# Mutating a nanobody against a Bacillota acyl carrier protein

The nanobody covers a largely helical surface of an acyl carrier protein from Bacillota, where exposed hydrophobic side chains lie among acidic ones. All structures and binding outcomes described here come from computation, and none from an assay.

Target sequence: MNFEKIKQIMVDTLSCDEEKITLDASIADDLSIDSLDAVELVMALEEAFDIKIPDEELTNMETVKDIVDCVEKYQG

Starting nanobody: QVQLQESGGGLVQAGGSLRLSCAASGNPELTRVMGWYRQAPGKEREFVAAISVGGLIFYADSVKGRFTISRDNAKNTVYLQMNSLKPEDTAVYYCASYSRSYWGQGTQVTVSS

Residues are numbered sequentially along each chain, not by an antibody scheme. The target presents L36, V39, V42, M43 and L58, bordered by D34, D37, E40, E47 and D55. The starting binder meets them with all three CDR loops and framework residues Y37 and F47. Each mutant is built on and compared with the current lead, initially this starting design.

## 1. Y98G

Binder Y98, in CDR3, forms a backbone hydrogen bond to target E40. The glycine mutant is predicted to bind better and becomes the current lead. G98 only grazes target L36 and E40. Binder S99 also loses hydrogen bonds to target D37 and E40, and binder F58 leaves target T59. The contacts do not explain the gain, though glycine may relieve crowding or strain in the loop.

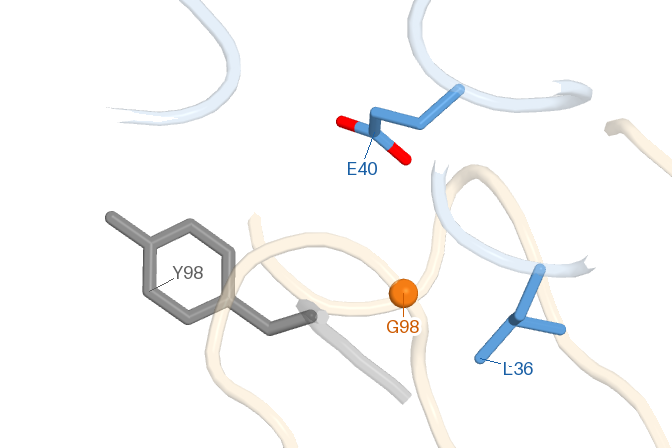
Y98G beside target L36 and E40, with the old side chain gray, the new one orange and target residues blue. The close-ups each come from a single predicted structure, whose polar contacts are dashed; some don't hold up in repeat predictions, and the text doesn't count them.

## 2. G35K + G98A

Binder G35, in CDR1, lightly touches target L36, and binder G98 grazes target L36 and E40. Predicted binding is much worse, and the pair is dropped. The complex cannot be modelled reliably. Either new side chain might crowd the space around L36, but their effects cannot be separated.

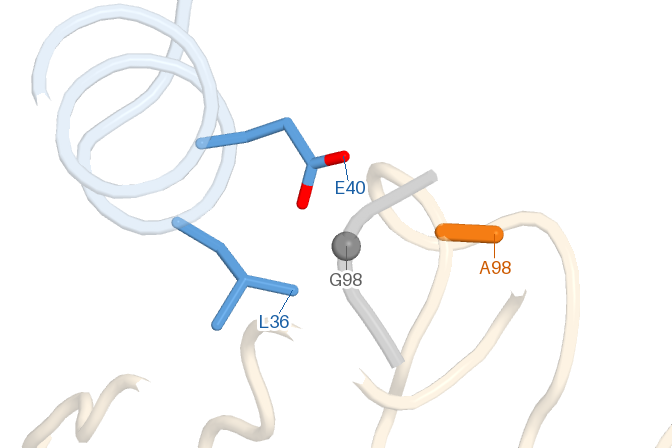
G98A, overlaid on the earlier design's pose, with target L36 and E40.

## 3. S97R

Binder S97, in CDR3, makes marginal contact with target L36. With arginine here, the nanobody is predicted to bind much worse, so serine stays. R97 finds no salt bridge and still only brushes L36, although binder S99 regains its backbone bond to target E40 and binder F58 returns to target T59. A long, charged side chain is probably hard to accommodate beside this leucine.

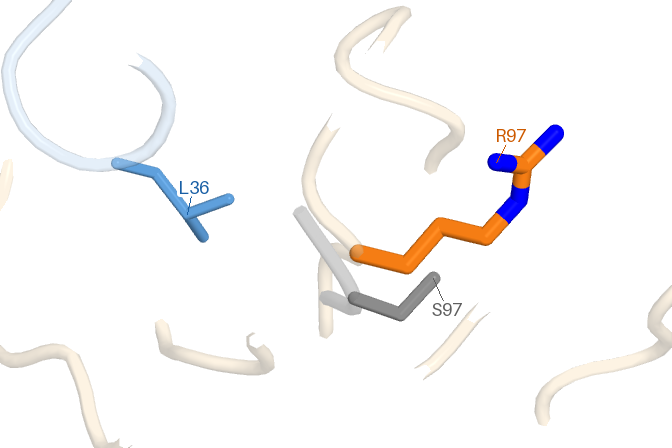
S97R next to target L36.

## 4. A96L

Binder A96, also in CDR3, scarcely reaches target L36. The leucine mutant is predicted to bind much worse and is discarded. No dependable binding geometry emerges. Leucine could suit a hydrophobic neighbour chemically, so its extra bulk is the likelier problem.

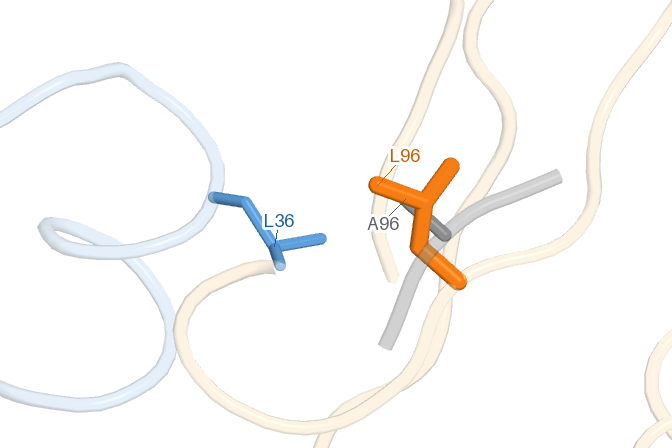
A96L next to target L36.

## 5. G55R + A96L

Binder G55, in CDR2, lies at the edge of target D55, and binder A96 at the edge of target L36. This combination is predicted to bind worse, leaving the current lead unchanged. R55 forms salt bridges with target E46 and D55 and a hydrogen bond to the backbone of target I53, while L96 adds no real packing. The loss is smaller than with A96L alone, suggesting that arginine partly compensates by engaging the acidic rim. G55R is not tested by itself.

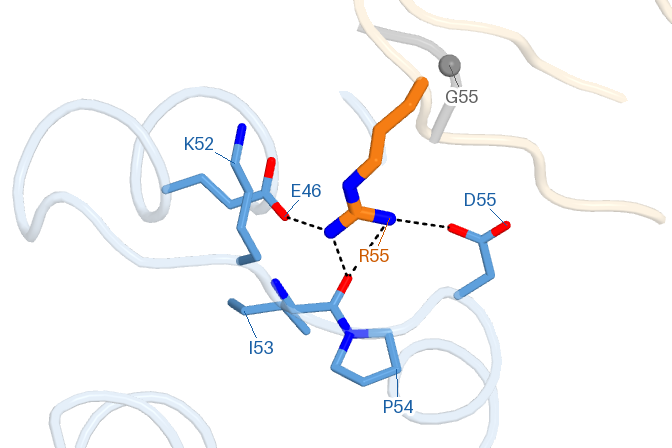
G55R with target E46, K52, I53, P54 and D55.

## 6. G35Y

Binder G35 has only a glancing contact with target L36. Tyrosine makes predicted binding much worse and is not kept. As with the mutant carrying G35K, the model finds no trustworthy pose. Both results fit a position with little room for a large side chain.

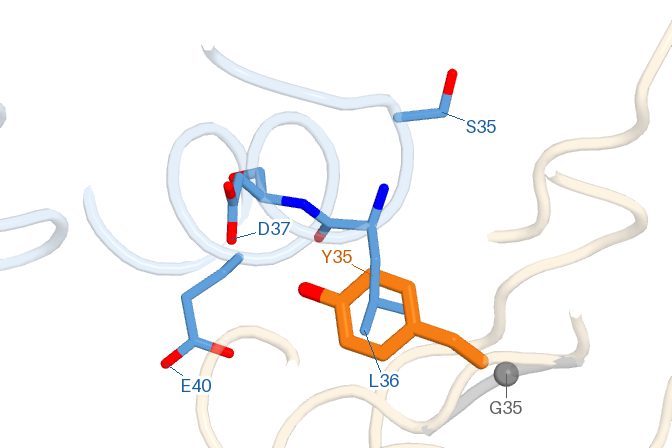
G35Y, overlaid on the earlier design's pose, with target S35, L36, D37 and E40.

## 7. L56I

Binder L56, in CDR2, rests against target V39, V42, D55 and L58. The isoleucine mutant is predicted to bind about equally well, and leucine is retained. I56 keeps V39 and V42 but exchanges the other partners for target M43. Binder Y37 and F58 also gain packing on target D34 and T59, respectively. This hydrophobic patch appears to accept either branching pattern.

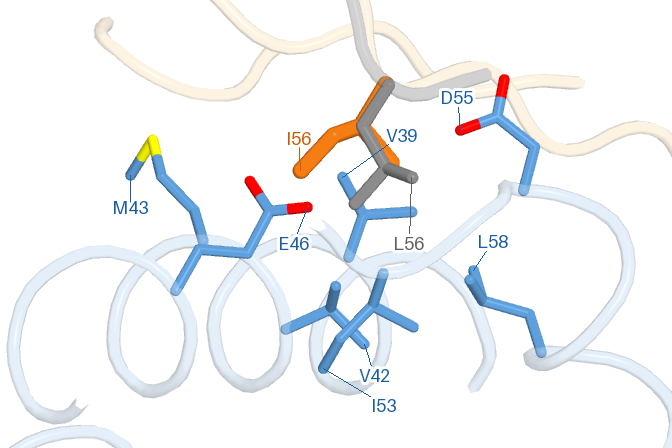
L56I among target V39, V42, M43, E46, I53, D55 and L58.

## 8. I57A

Binder I57, in CDR2, is only just in contact with target D55. Shortening it gives a mutant predicted to bind worse, which is set aside. A57 skims target D55 and L58, and binder F58 gains target T59. These contacts offer no clear explanation; the larger side chain may help support the loop.

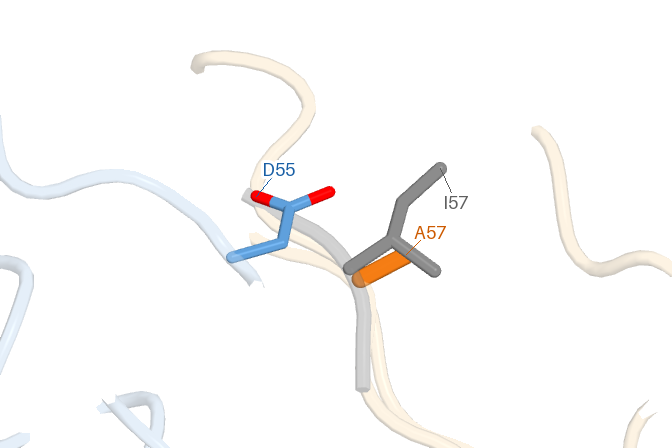
I57A beside target D55.

## 9. A50S

Binder A50, in CDR2, packs against target V39. The serine mutant is predicted to bind much worse, so alanine remains. Its placement on the target is too uncertain to assign contacts. A plausible cause is the cost of burying a hydroxyl against valine without a hydrogen-bond partner.

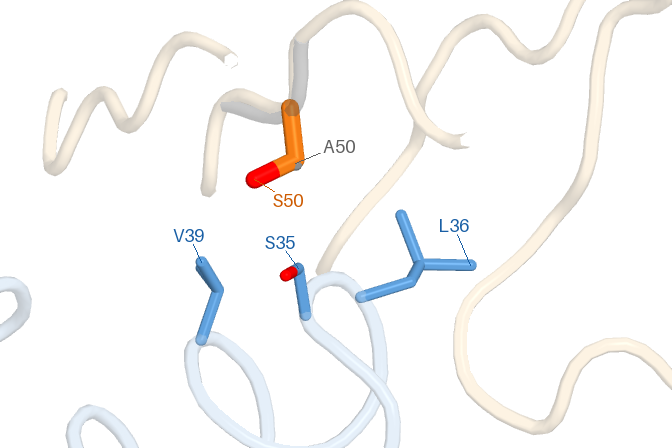
A50S, overlaid on the earlier design's pose, with target S35, L36 and V39.

## 10. R32Y

Binder R32, in CDR1, lies against target M43 and forms a salt bridge with target E47. Much worse binding is predicted for tyrosine, and the mutation is rejected. No convincing complex is obtained. Arginine offers a flexible hydrocarbon stem for methionine and a positive tip for the acidic surroundings, a combination that a neutral ring probably cannot replace.

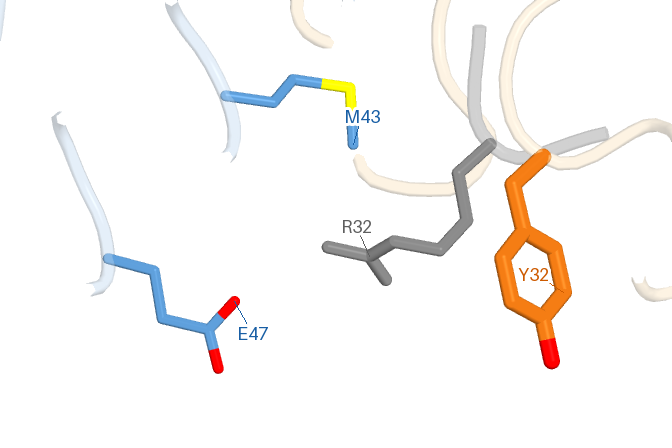
R32Y with target M43 and E47.

## 11. G54T + S99H

Binder G54, in CDR2, grazes target K52, while binder S99, in CDR3, grazes target E40. The double mutant is predicted to bind better and becomes the current lead. H99 packs against target T13, L14 and E40 and hydrogen-bonds to the T13 backbone. T54 makes only light contact with target M43, E46 and K52. Histidine's polar ring plausibly extends the interface, but neither mutation is tested alone, so the gain belongs to the pair.

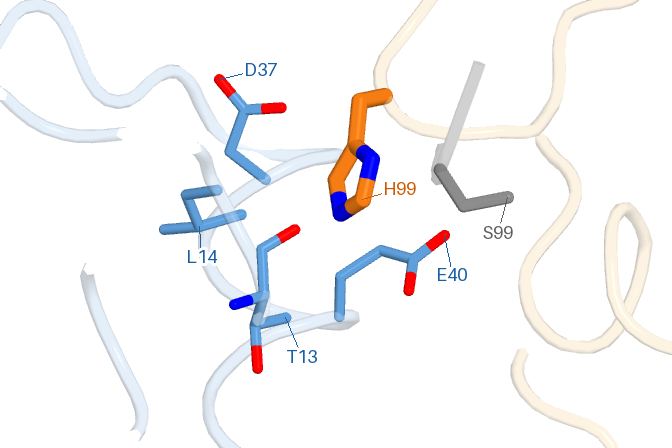
S99H with target T13, L14, D37 and E40.

## 12. V33A

Binder V33, in CDR1, sits against target L36, V39, E40 and M43. Predicted binding is essentially unchanged with alanine, and the current lead keeps valine. A33 retains only E40, but binder A50 now packs on target L36, and binder S52 and T54 on target M43. These neighbours may make up for the lost packing.

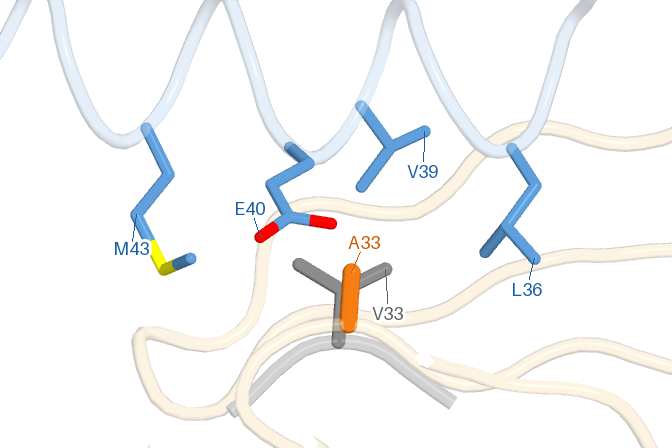
V33A with target L36, V39, E40 and M43.

## 13. F58L

Binder F58, in CDR2, packs against target S35 and L58. With leucine, the nanobody is predicted to bind better, making this the current lead. The new side chain keeps both partners and adds target V39. A branched aliphatic group probably fits this hydrophobic surface more closely than a flat ring.

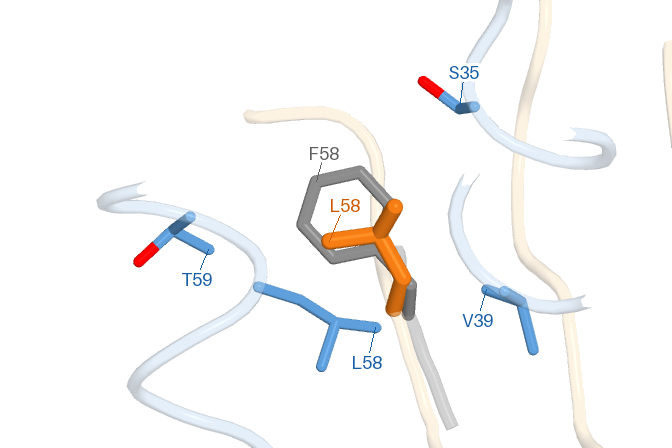
F58L with target S35, V39, L58 and T59.

## 14. G55F + I57F

Binder G55 lightly touches target D55, to which binder I57 now forms a backbone hydrogen bond. Together the phenylalanines give worse predicted binding, and neither is adopted. F57 keeps the bond and packs on D55, while F55 hardly engages it. Aromatic rings may suit this acidic edge poorly, although the loss cannot be assigned to either one.

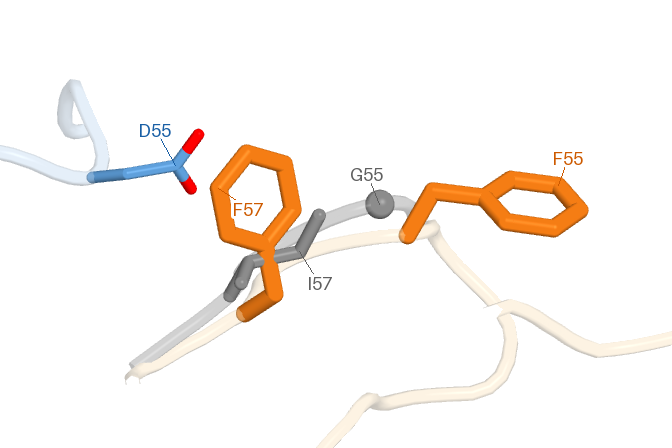
I57F and G55F beside target D55.

## 15. I57K

Binder I57 contacts target D55 through its backbone. The lysine mutant is predicted to bind about as well, and isoleucine stays. K57 preserves the hydrogen bond but forms no salt bridge, so its charge appears to add little. Given the loss with alanine, a longer side chain may help here without having to grip the target.

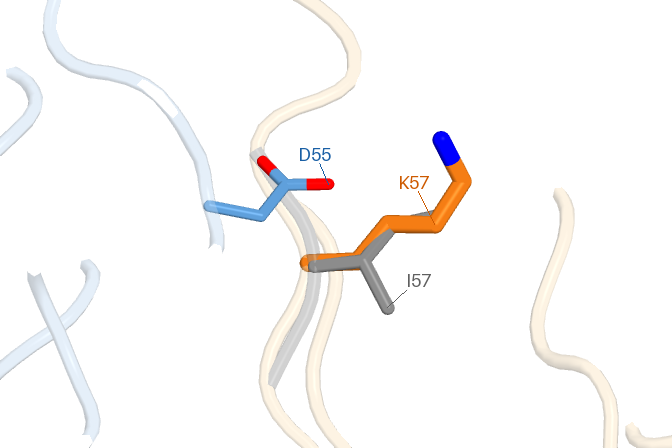
I57K beside target D55.

## 16. V53G

Binder V53, in CDR2, just brushes target M43. The glycine mutant is predicted to bind worse and is not carried forward. G53 has no persistent contact with the target. So small a change in contact hardly explains the loss, and added loop flexibility may contribute.

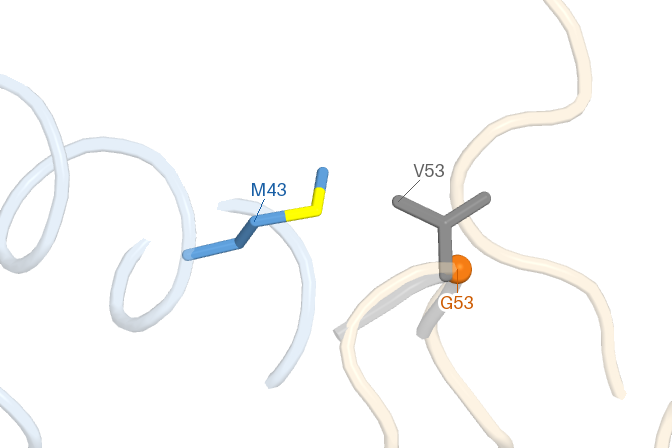
V53G near target M43.

## The final design

The best design overall is mutant 13, carrying G54T + F58L + Y98G + S99H. It is predicted to bind much better than the starting nanobody, with moderate confidence in the modelled interface.

Final nanobody: QVQLQESGGGLVQAGGSLRLSCAASGNPELTRVMGWYRQAPGKEREFVAAISVTGLILYADSVKGRFTISRDNAKNTVYLQMNSLKPEDTAVYYCASGHRSYWGQGTQVTVSS

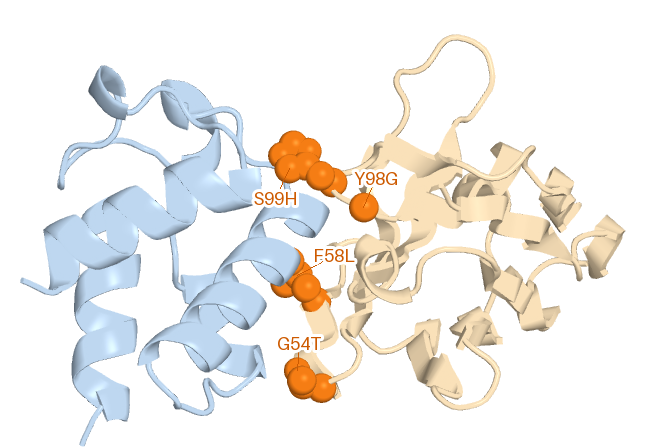
The final complex, with the target pale blue, the binder pale orange and side chains that differ from the start as orange spheres.

## What the predictions favor

The predictions favor aliphatic side chains over the target's hydrophobic patch. Binder V33, L56 and L58 together cover target L36, V39, V42, M43 and L58. Leucine is preferred to phenylalanine at binder position 58, while position 56 tolerates isoleucine and position 33 tolerates alanine.

At the acidic border, binder R100 pairs with target D34 and D37, Y37 hydrogen-bonds to target D34, and the I57 backbone bonds to target D55. Binder F47 rests on target S35, and H99, introduced with T54, reaches target L14. Arginine is favored over tyrosine at binder position 32, although its final contact is with target M43, without the salt bridge to E47.

Near target L36, the predictions favor small residues: binder G35, A96, S97 and G98. They argue against bulk at these positions, a hydroxyl at binder position 50, trimming V53 or I57, and paired aromatic rings at positions 55 and 57. Positive charge appears useful only where it can reach an acidic partner.